# Tuning a minibinder against a bacterial 4-vinyl reductase domain

The target is a bacterial 4-vinyl reductase (4VR) domain-containing protein, with the sequence: MVDVDILLIAFVDTIEGVKNLIGERGAGAVLRDAGRHSGPKLLESLIGKLPEEVDKDTALRRTVAILKELGFADEINYEDNRIVIKNDVFTEAVREDVNVQTPVVYFLAGLVEGFVQFMSNDKVVLKPVKAQKGYVELEVNP

The starting binder is an 83-residue minibinder: DRRRRLRRLLRMLRNRKTAKRIISTFFNSLIHAVLDYARNSGGSDSEATAIEIERKLGRYFGRQVRDAAEARADDDDDDDDDD

Computed backbone of the complex, before any changes:
């Protein structure tokens, strides 16, 4: 049986390979789109039905709580119009250095966007403003 | 050493079966997004290009899973046998 750590490495290495398959220019948009589509699918799988629609700020706070509860990061906080993610398994699984252009960072931004849009039925943009292994900072609607 | 670091971070995971399903969902969404990109960017051969990209990604993912599983089996099985 394949364990979670193996699947995470395989997933992150596949994300890092997407640049080689479709070129760097489109990789960021594609990975953000993949994250956006993952959010609603994941949320439906976890809770079974669409919750009552909430405003964008409430959706952001709930998104942070859900992501933290999943256990993929030690800390996820939303304050001062930023989401800060610490010791997350995604950037820690990257073989090379992590920065704001690293593919998995775009995937994380899209994932948050997808959750918030699903809960609030409203669009939100998360911009990576700082990234390194174990640390990601996303600015809301810059 | 990535695996050791990840095992440490995943120590507090509540449900490993759920986590595996989550990561599978992420991979399926990645494949879908890549195929959409290839089809929308393409000229006359966009569908053939999308199919080739899907095949390459599937092989790439399967290879990463296999390589990581072989490394894990050596670690776990050797430790158990020493006891």
């Amino acid at each position: 049986m394949v364990d979670v750590d193996i699947l995470l490495i395989a997933f992150v290495d596949t994300i890092e390979g997407v640049k080689n398959l479709i070129g760097e220019r489109g990789a960021g948009a594609v990975l953000r789109d993949a994250g956006r589509h993952s959010g609603p699918k994941l949320l439906e799988s976890l809770i079974g039905k669409l919750p009552e629609e909430v405003d964008k700020d409430t959706a952001l706070r709930r998104t942070v709580a859900i992501l933290k509860e999943l256990g993929f990061a030690d800390e996820i906080n939303y304050e001062d119009n930023r989401i800060v993610i610490k010791n997350d398994v995604f950037t820690e699984a990257v073989r090379e250095d992590v920065n704001v252009q690293t593919p998995v960072v775009y995937f994380l931004a899209g994932l948050v966007e997808g959750f918030v849009q699903f809960m609030s039925n409203d669009k939100v943009v998360l911009k990576p403003v700082k990234a390194q292994k174990g640390y990601v900072e996303l600015e809301v609607n810059p | 050493d990535r695996r050791r670091r990840l095992r440490r971070l995943l120590r507090m995971l509540r449900n490993r079966k759920t986590a595996k399903r989550i990561i599978s969902t992420f991979f399926n969404s990645l494949i879908h997004a890549v195929l959409d990109y290839a089809r929308n960017s393409g000229g006359s051969d966009s569908e053939a290009t999308a199919i080739e990209i899907e095949r390459k990604l599937g092989r790439y993912f399967g290879r990463q899973v296999r390589d990581a599983a072989e490394a894990r089996a050596d670690d776990d099985d050797d430790d158990d046998d020493d006891d």

The site is mostly helical. It combines hydrophobic target residues such as Ile9, Phe11, Val18, Leu42 and Phe107 with acidic ones such as Asp3, Asp5 and Asp13, and all three binder helices reach it. Structures and outcomes here are computer predictions, not measurements.

Each candidate mutates the template, meaning the best design so far, and is compared with it. Mutated positions always belong to the binder.

## Leucine 6 to tryptophan, arginine 14 to lysine, alanine 68 to phenylalanine

Leu6, in helix 1, rests against the target's Ile9, Val89, Glu92 and Ala93. The loop residue Arg14 forms a salt bridge with target Glu69, and Ala68, in helix 3, touches target Ile6.

The modelled interaction gets weaker. Phe68 reaches more of the target, but neither Trp6 nor Lys14 holds a steady contact. Those losses may outweigh the gain, though no mutation is tested alone.

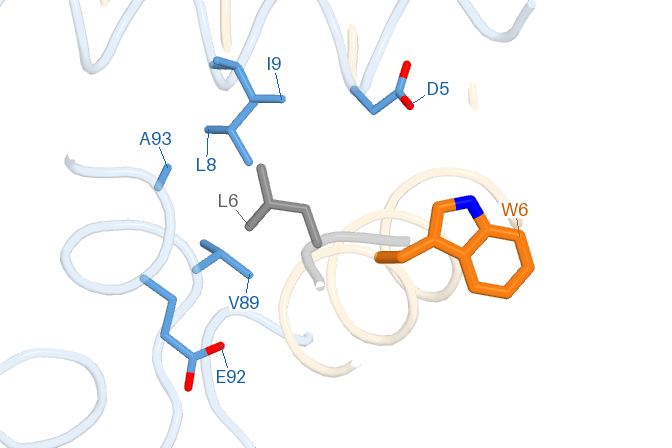
Leucine 6 to tryptophan near target Ile9, Val89, Glu92 and Ala93, with the old side chain gray, the new one orange and target residues blue. These views use one predicted model apiece and draw its polar contacts as dashes; a bond that most other predictions lack is treated as absent in the text.

## Phenylalanine 26 to valine

Phe26, in helix 2, sits in a pocket formed by the target's Phe11, Ser38, Leu42, Phe90, Phe107 and Leu111.

This candidate is expected to be a weaker binder. Val26 reaches only Phe11 and Phe107, so it is probably too short to fill the pocket.

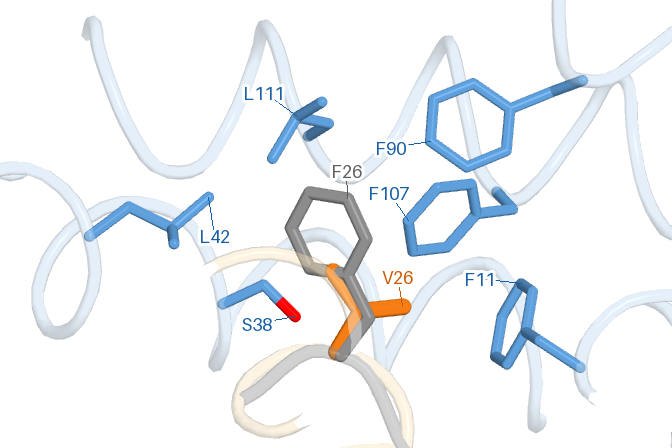
Phenylalanine 26 to valine among target Phe11, Leu42, Phe90 and Phe107.

## Arginine 16 to lysine, lysine 20 to serine, phenylalanine 26 to leucine

In helix 2, Arg16 pairs with target Asp3 and touches Val4. Lys20 hydrogen-bonds to the backbone of target Val2 and lies along Asp3, Val4 and Leu7. Phe26 occupies its pocket.

The combination ranks worse. Lys16 and Ser20 only graze the target, while Leu26 keeps most pocket contacts but loses Ser38 and Leu111. Any of these losses could contribute.

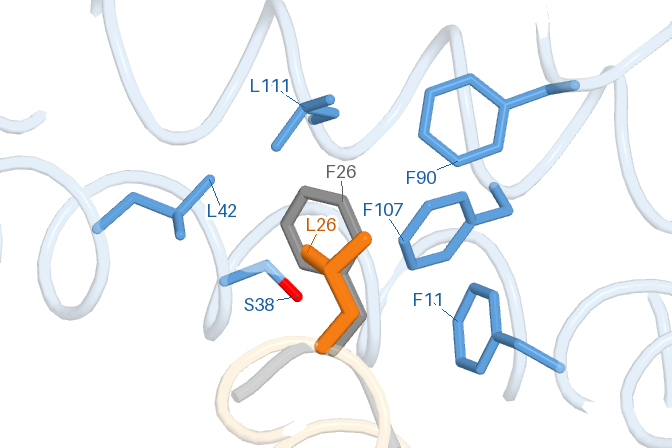
Phenylalanine 26 to leucine with target Phe11, Ser38, Leu42 and Leu111.

## Lysine 20 to glutamine, threonine 25 to proline, alanine 69 to glycine

Lys20 holds the target's N-terminal stretch, Thr25 in helix 2 leans on target Lys41, and Ala69 in helix 3 just brushes target Ile6.

The modelled interaction gets far weaker, and the binder cannot be placed reliably. Proline lacks the backbone hydrogen a helix needs, and glycine adds flexibility, so destabilized helices are a plausible cause.

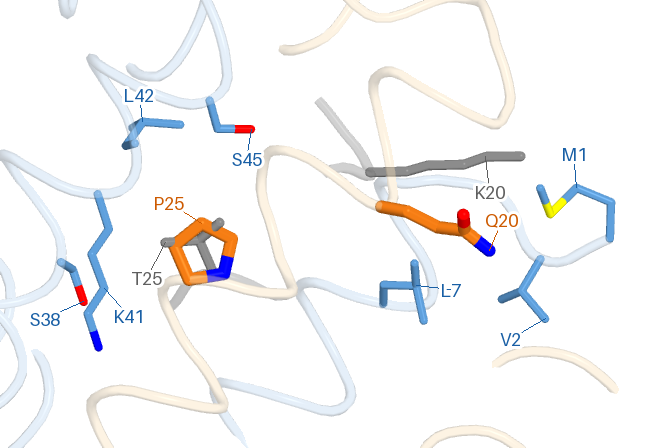
Lysine 20 to glutamine and threonine 25 to proline, with target Val2, Leu7 and Lys41.

## Lysine 20 to arginine

This time the mutation at Lys20, with its hydrogen bond to target Val2, comes alone.

The ranking hardly moves. Arg20 gives up that bond but touches target Met1 and Leu7, suggesting that another long, basic side chain can compensate.

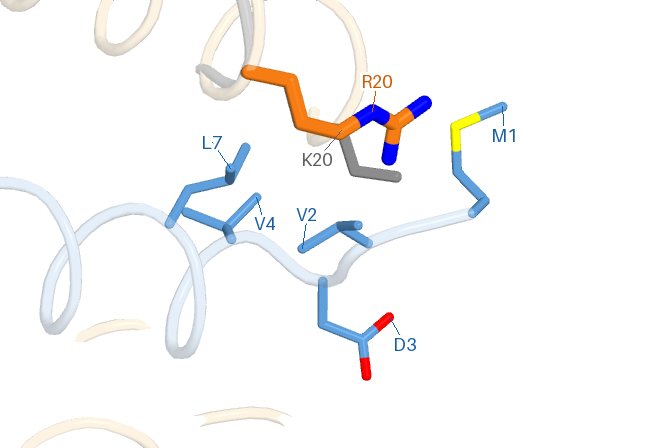
Lysine 20 to arginine beside target Met1, Val2 and Leu7.

## Tyrosine 60 to lysine

Tyr60, in helix 3, lies against target Asp13 and Thr14 and hydrogen-bonds to the Asp13 backbone.

Predicted binding stays about the same, although Lys60 finds no lasting partner. The tyrosine's contacts apparently contribute little.

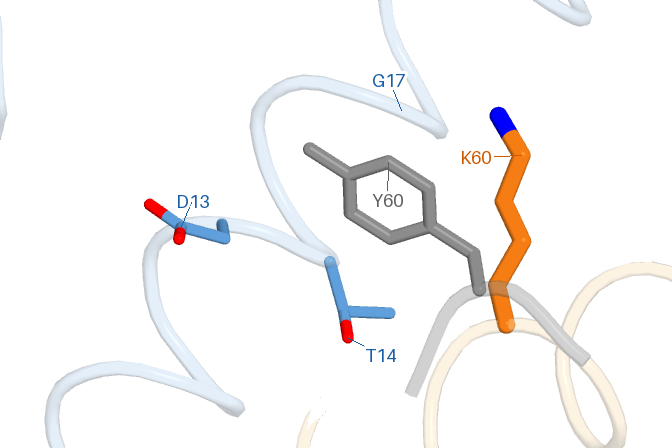
Tyrosine 60 to lysine near target Asp13, Thr14 and Gly17.

## Leucine 30 to lysine

Leu30, in helix 2, nestles among the target's Phe11, Ile15, Val18, Leu31 and Ala34.

The candidate ranks far worse, with no dependable bound arrangement. The likely cause is the cost of stripping water from a charged group and burying it among hydrophobic residues.

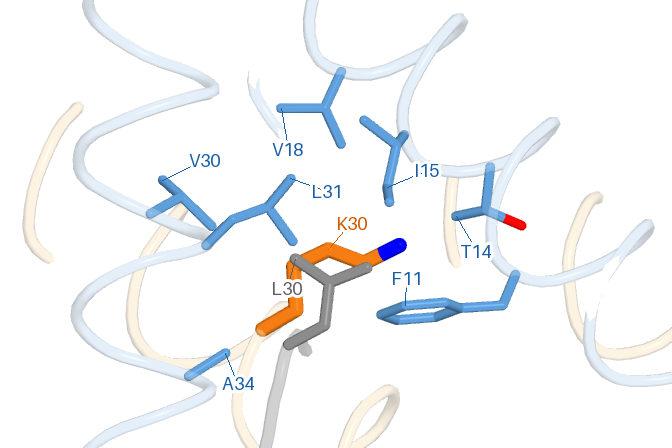
Leucine 30 to lysine amid target Phe11, Ile15, Val18 and Ala34.

## Arginine 3 to phenylalanine

Arg3, in helix 1, forms a salt bridge with target Asp5 and lies across Ile6 and Ile9.

The modelled interaction gets stronger, and this candidate becomes the template. Phe3 touches the same residues without the salt bridge. A nonpolar ring probably covers the isoleucines better, and an exposed salt bridge is often worth little because water competes for both charges.

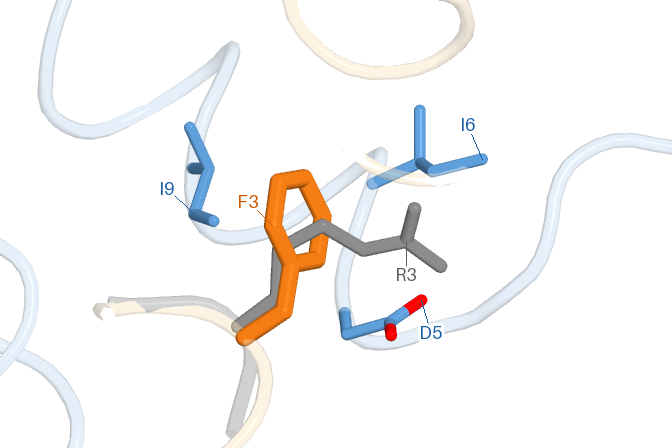
Arginine 3 to phenylalanine against target Asp5, Ile6 and Ile9.

## Serine 29 to proline

Ser29, in helix 2, touches target Ala34, His37 and Ser38, hydrogen-bonding to the last.

A weaker binder is expected. Pro29 picks up target Lys41 but loses Ala34 and the hydrogen bond, and it may also kink the helix between Phe26 and Leu30.

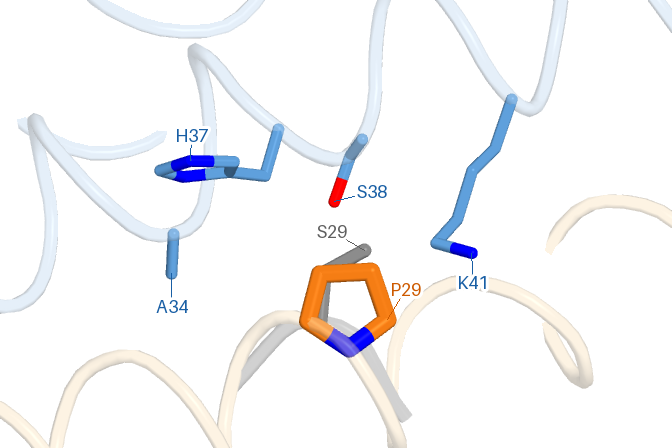
Serine 29 to proline with target Ala34, His37, Ser38 and Lys41.

## Lysine 56 to glutamate

Lys56, in helix 3, touches target Leu21.

Reversing the charge leaves the ranking essentially unchanged. Glu56 still meets Leu21, so the contact probably depends on the side chain's carbon stem more than on its tip.

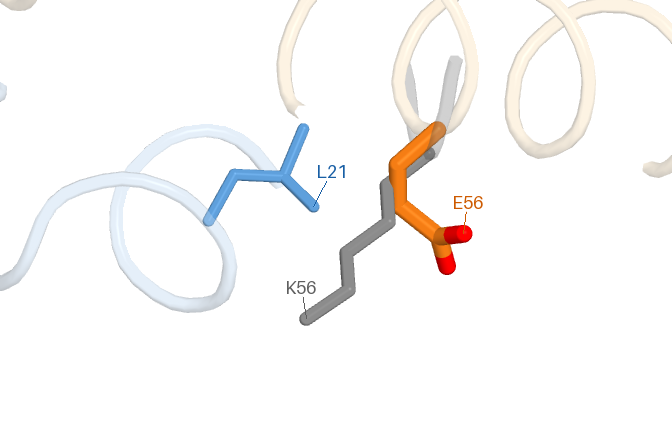
Lysine 56 to glutamate next to target Leu21.

## Leucine 30 to lysine, with Phe3 present

In the current template, Leu30 contacts target Val18 and Ala34.

Once more the modelled interaction is much weaker, and no reliable placement emerges. Phe3 does not offset what is probably the same buried-charge penalty.

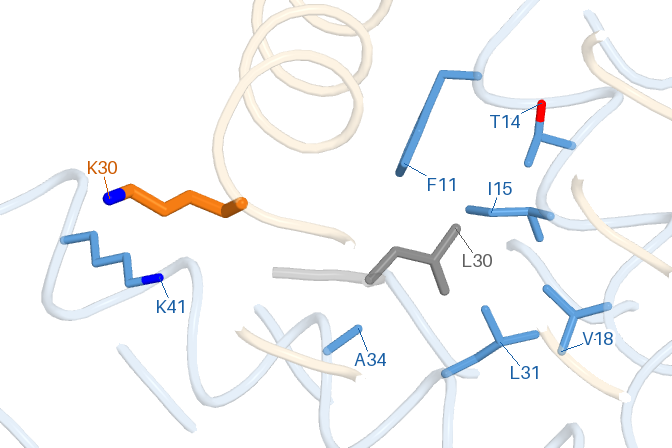
Leucine 30 to lysine, laid onto the earlier design's pose, with target Phe11, Val18 and Ala34.

## Methionine 12 to leucine, phenylalanine 26 to leucine, phenylalanine 61 to tyrosine

Met12, in helix 1, skims target Gly71 and Asp74. Phe26 fills its pocket, and Phe61, in helix 3, touches target Ala10.

This candidate ranks about level with the template. Leu12 stays marginal, Leu26 again misses target Ser38 and Leu111, and Tyr61 adds target Phe11. Leucine may be adequate at position 26, or the other mutations may mask a cost.

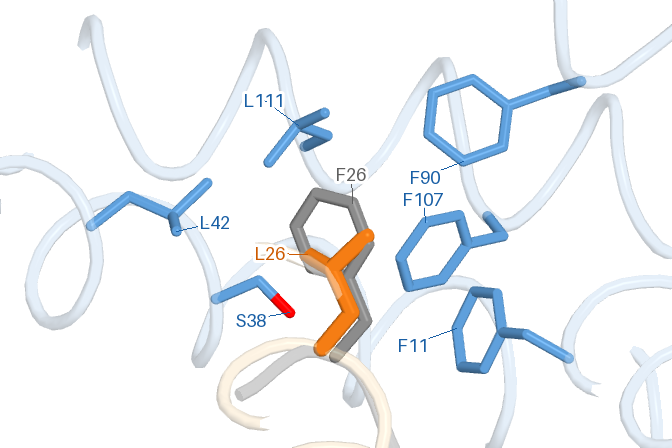
Phenylalanine 26 to leucine among target Phe11, Leu42, Phe90 and Phe107.

## Leucine 9 to threonine

Leu9, in helix 1, lies against target Val89 and Glu92.

The candidate is expected to be a stronger binder and becomes the template. Thr9 keeps Val89, gains target Ala73 and hydrogen-bonds to the backbone of target Asn87. A small side chain with a hydroxyl seems to suit these loops, where backbone groups are available as partners.

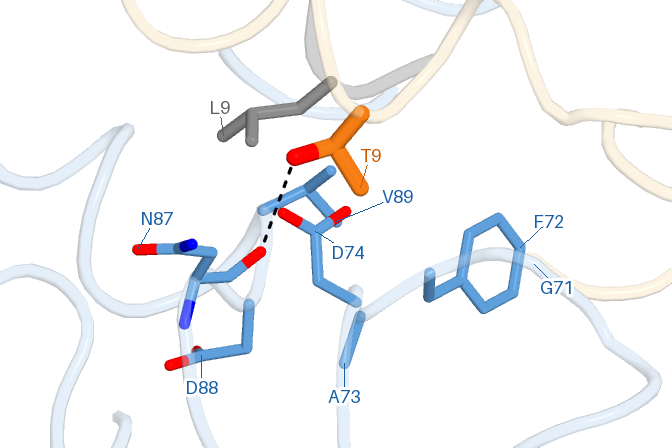
Leucine 9 to threonine near target Ala73, Asn87 and Val89.

## Arginine 72 to asparagine

Arg72, in helix 3, forms salt bridges with target Asp3 and Asp5 and touches Ile6.

The modelled interaction weakens. Asn72 makes no persistent contact, presumably lacking both the reach and the charge to engage this acidic patch.

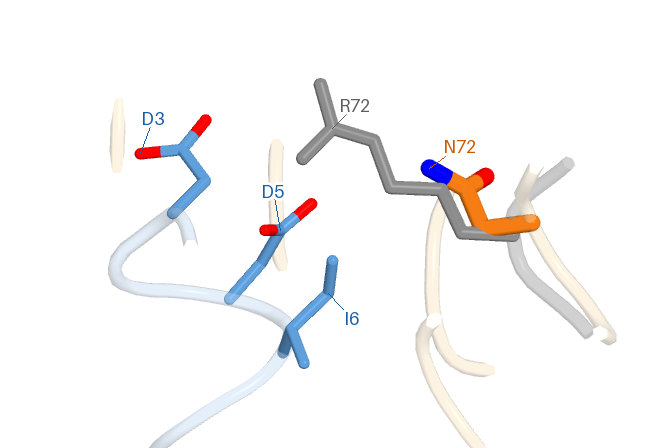
Arginine 72 to asparagine by target Asp3, Asp5 and Ile6.

## Phenylalanine 3 to tryptophan, tyrosine 37 to leucine, leucine 57 to asparagine

Phe3 covers target Asp5, Ile6 and Ile9. Tyr37, in helix 2, meets target Ile22, Gly26 and Val30, and Leu57, in helix 3, meets target Leu21.

Together these mutations rank much worse. Trp3 keeps its partners, but Leu37 loses Gly26 and Asn57 lets go of the target. Thinner hydrophobic cover around target Leu21 and Ile22 may be responsible, though the effects cannot be separated.

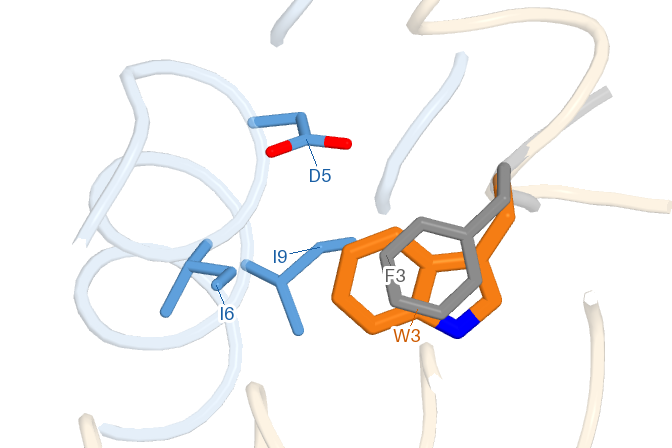
Phenylalanine 3 to tryptophan against target Asp5, Ile6 and Ile9.

## Arginine 8 to tryptophan, phenylalanine 26 to valine, phenylalanine 27 to leucine

Arg8, in helix 1, has no regular target partner. Phe26 sits in its pocket, and neighboring Phe27 lightly brushes target Phe11 and Thr14.

This candidate is expected to bind more weakly. Trp8 finds no partner either, Leu27 touches Phe11, and Val26 again reaches only target Phe11 and Phe107. The underfilled pocket is the likeliest cause, since that mutation also ranks worse alone.

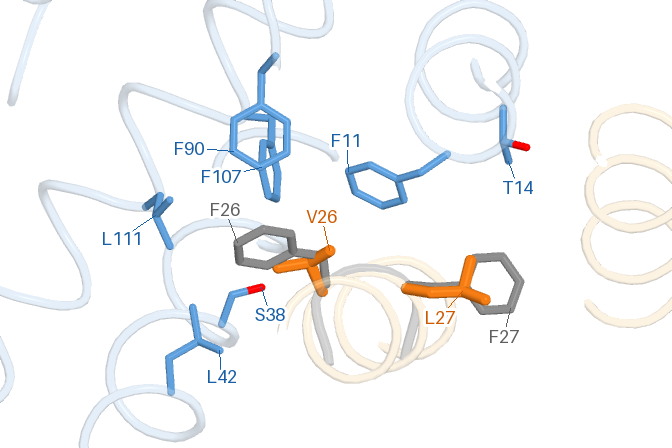
Phenylalanine 26 to valine and phenylalanine 27 to leucine, with target Phe11, Thr14 and Phe107.

## Leucine 6 to valine, threonine 25 to isoleucine, glutamine 64 to asparagine

Leu6 contacts target Asp5, Ile9, Val89, Glu92 and Ala93. Thr25 touches target Lys41 and Leu42, and Gln64, in helix 3, touches target Ala10 and Asp13.

The combination ranks better and becomes the template. Val6 retains all of leucine's partners, Ile25 keeps only Lys41, and Asn64 adds a hydrogen bond to target Thr14. That bond may help, but the credit belongs to the set.

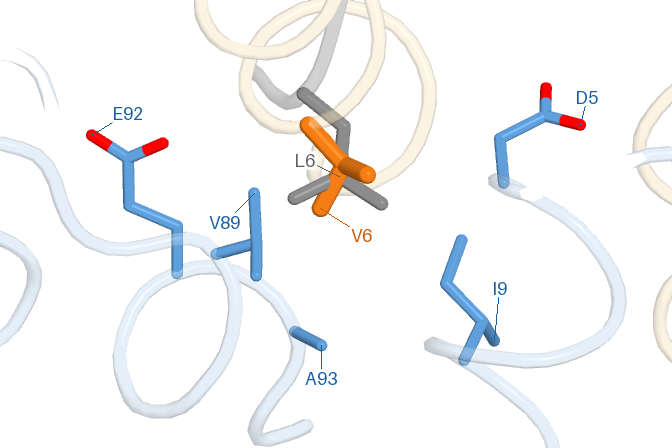
Leucine 6 to valine with target Asp5, Ile9, Val89, Glu92 and Ala93.

## Alanine 71 to glutamate

Ala71, in helix 3, makes no consistent contact with the target.

The modelled interaction is about as strong as before, so the template stays. Glu71 does form a salt bridge with target Arg95, but the cost of giving up water may cancel its benefit.

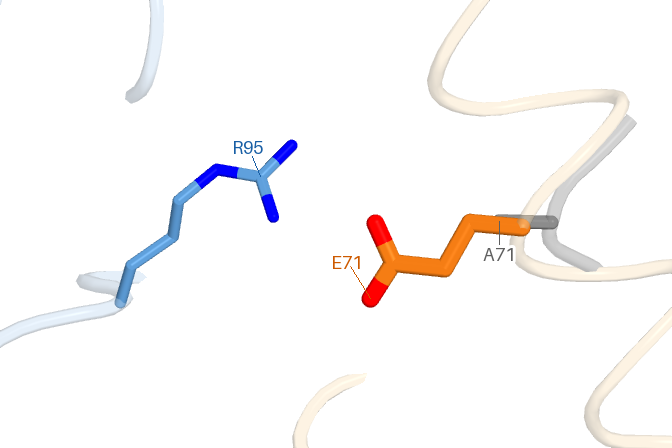
Alanine 71 to glutamate beside target Arg95.

## The final design

The best design carries arginine 3 to phenylalanine, leucine 6 to valine, leucine 9 to threonine, threonine 25 to isoleucine and glutamine 64 to asparagine. It ranks far better than the start, and its interface is predicted with confidence.

Its sequence is: DRFRRVRRTLRMLRNRKTAKRIISIFFNSLIHAVLDYARNSGGSDSEATAIEIERKLGRYFGRNVRDAAEARADDDDDDDDDD

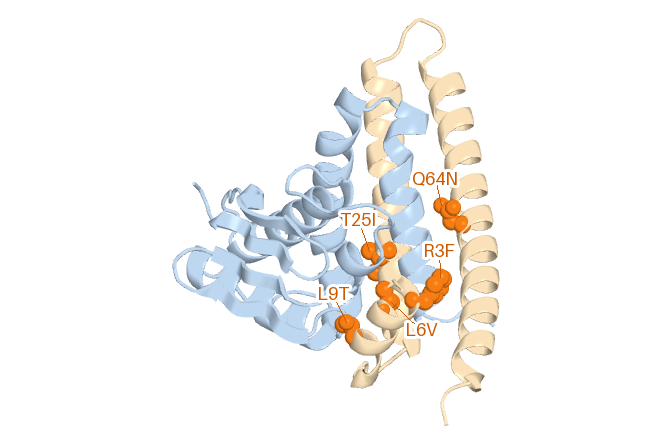
The final complex, with the target pale blue, the binder pale orange and the side chains that differ from the start as orange spheres.

## What this target wants from a binder

The predictions favor a hydrophobic center on binder helix 2: a large side chain at position 26, with phenylalanine best supported and leucine tolerated in one combination, and leucine at 30. Binder Tyr37 and Leu57 appear worth keeping, though they are only changed together with another residue.

Around that center, the predictions favor phenylalanine at binder position 3 beside target Ile9, threonine at 9 for the target's loop backbone, and arginine at 72 for target Asp3 and Asp5. Val6, Ile25 and Asn64 are supported as a group. Binder position 20 accepts lysine or arginine, while 56, 60 and 71 tolerate the substitutions tried.

They disfavor a positive charge at binder position 30, a side chain as small as valine at 26, a short neutral one at 72, and proline within helix 2.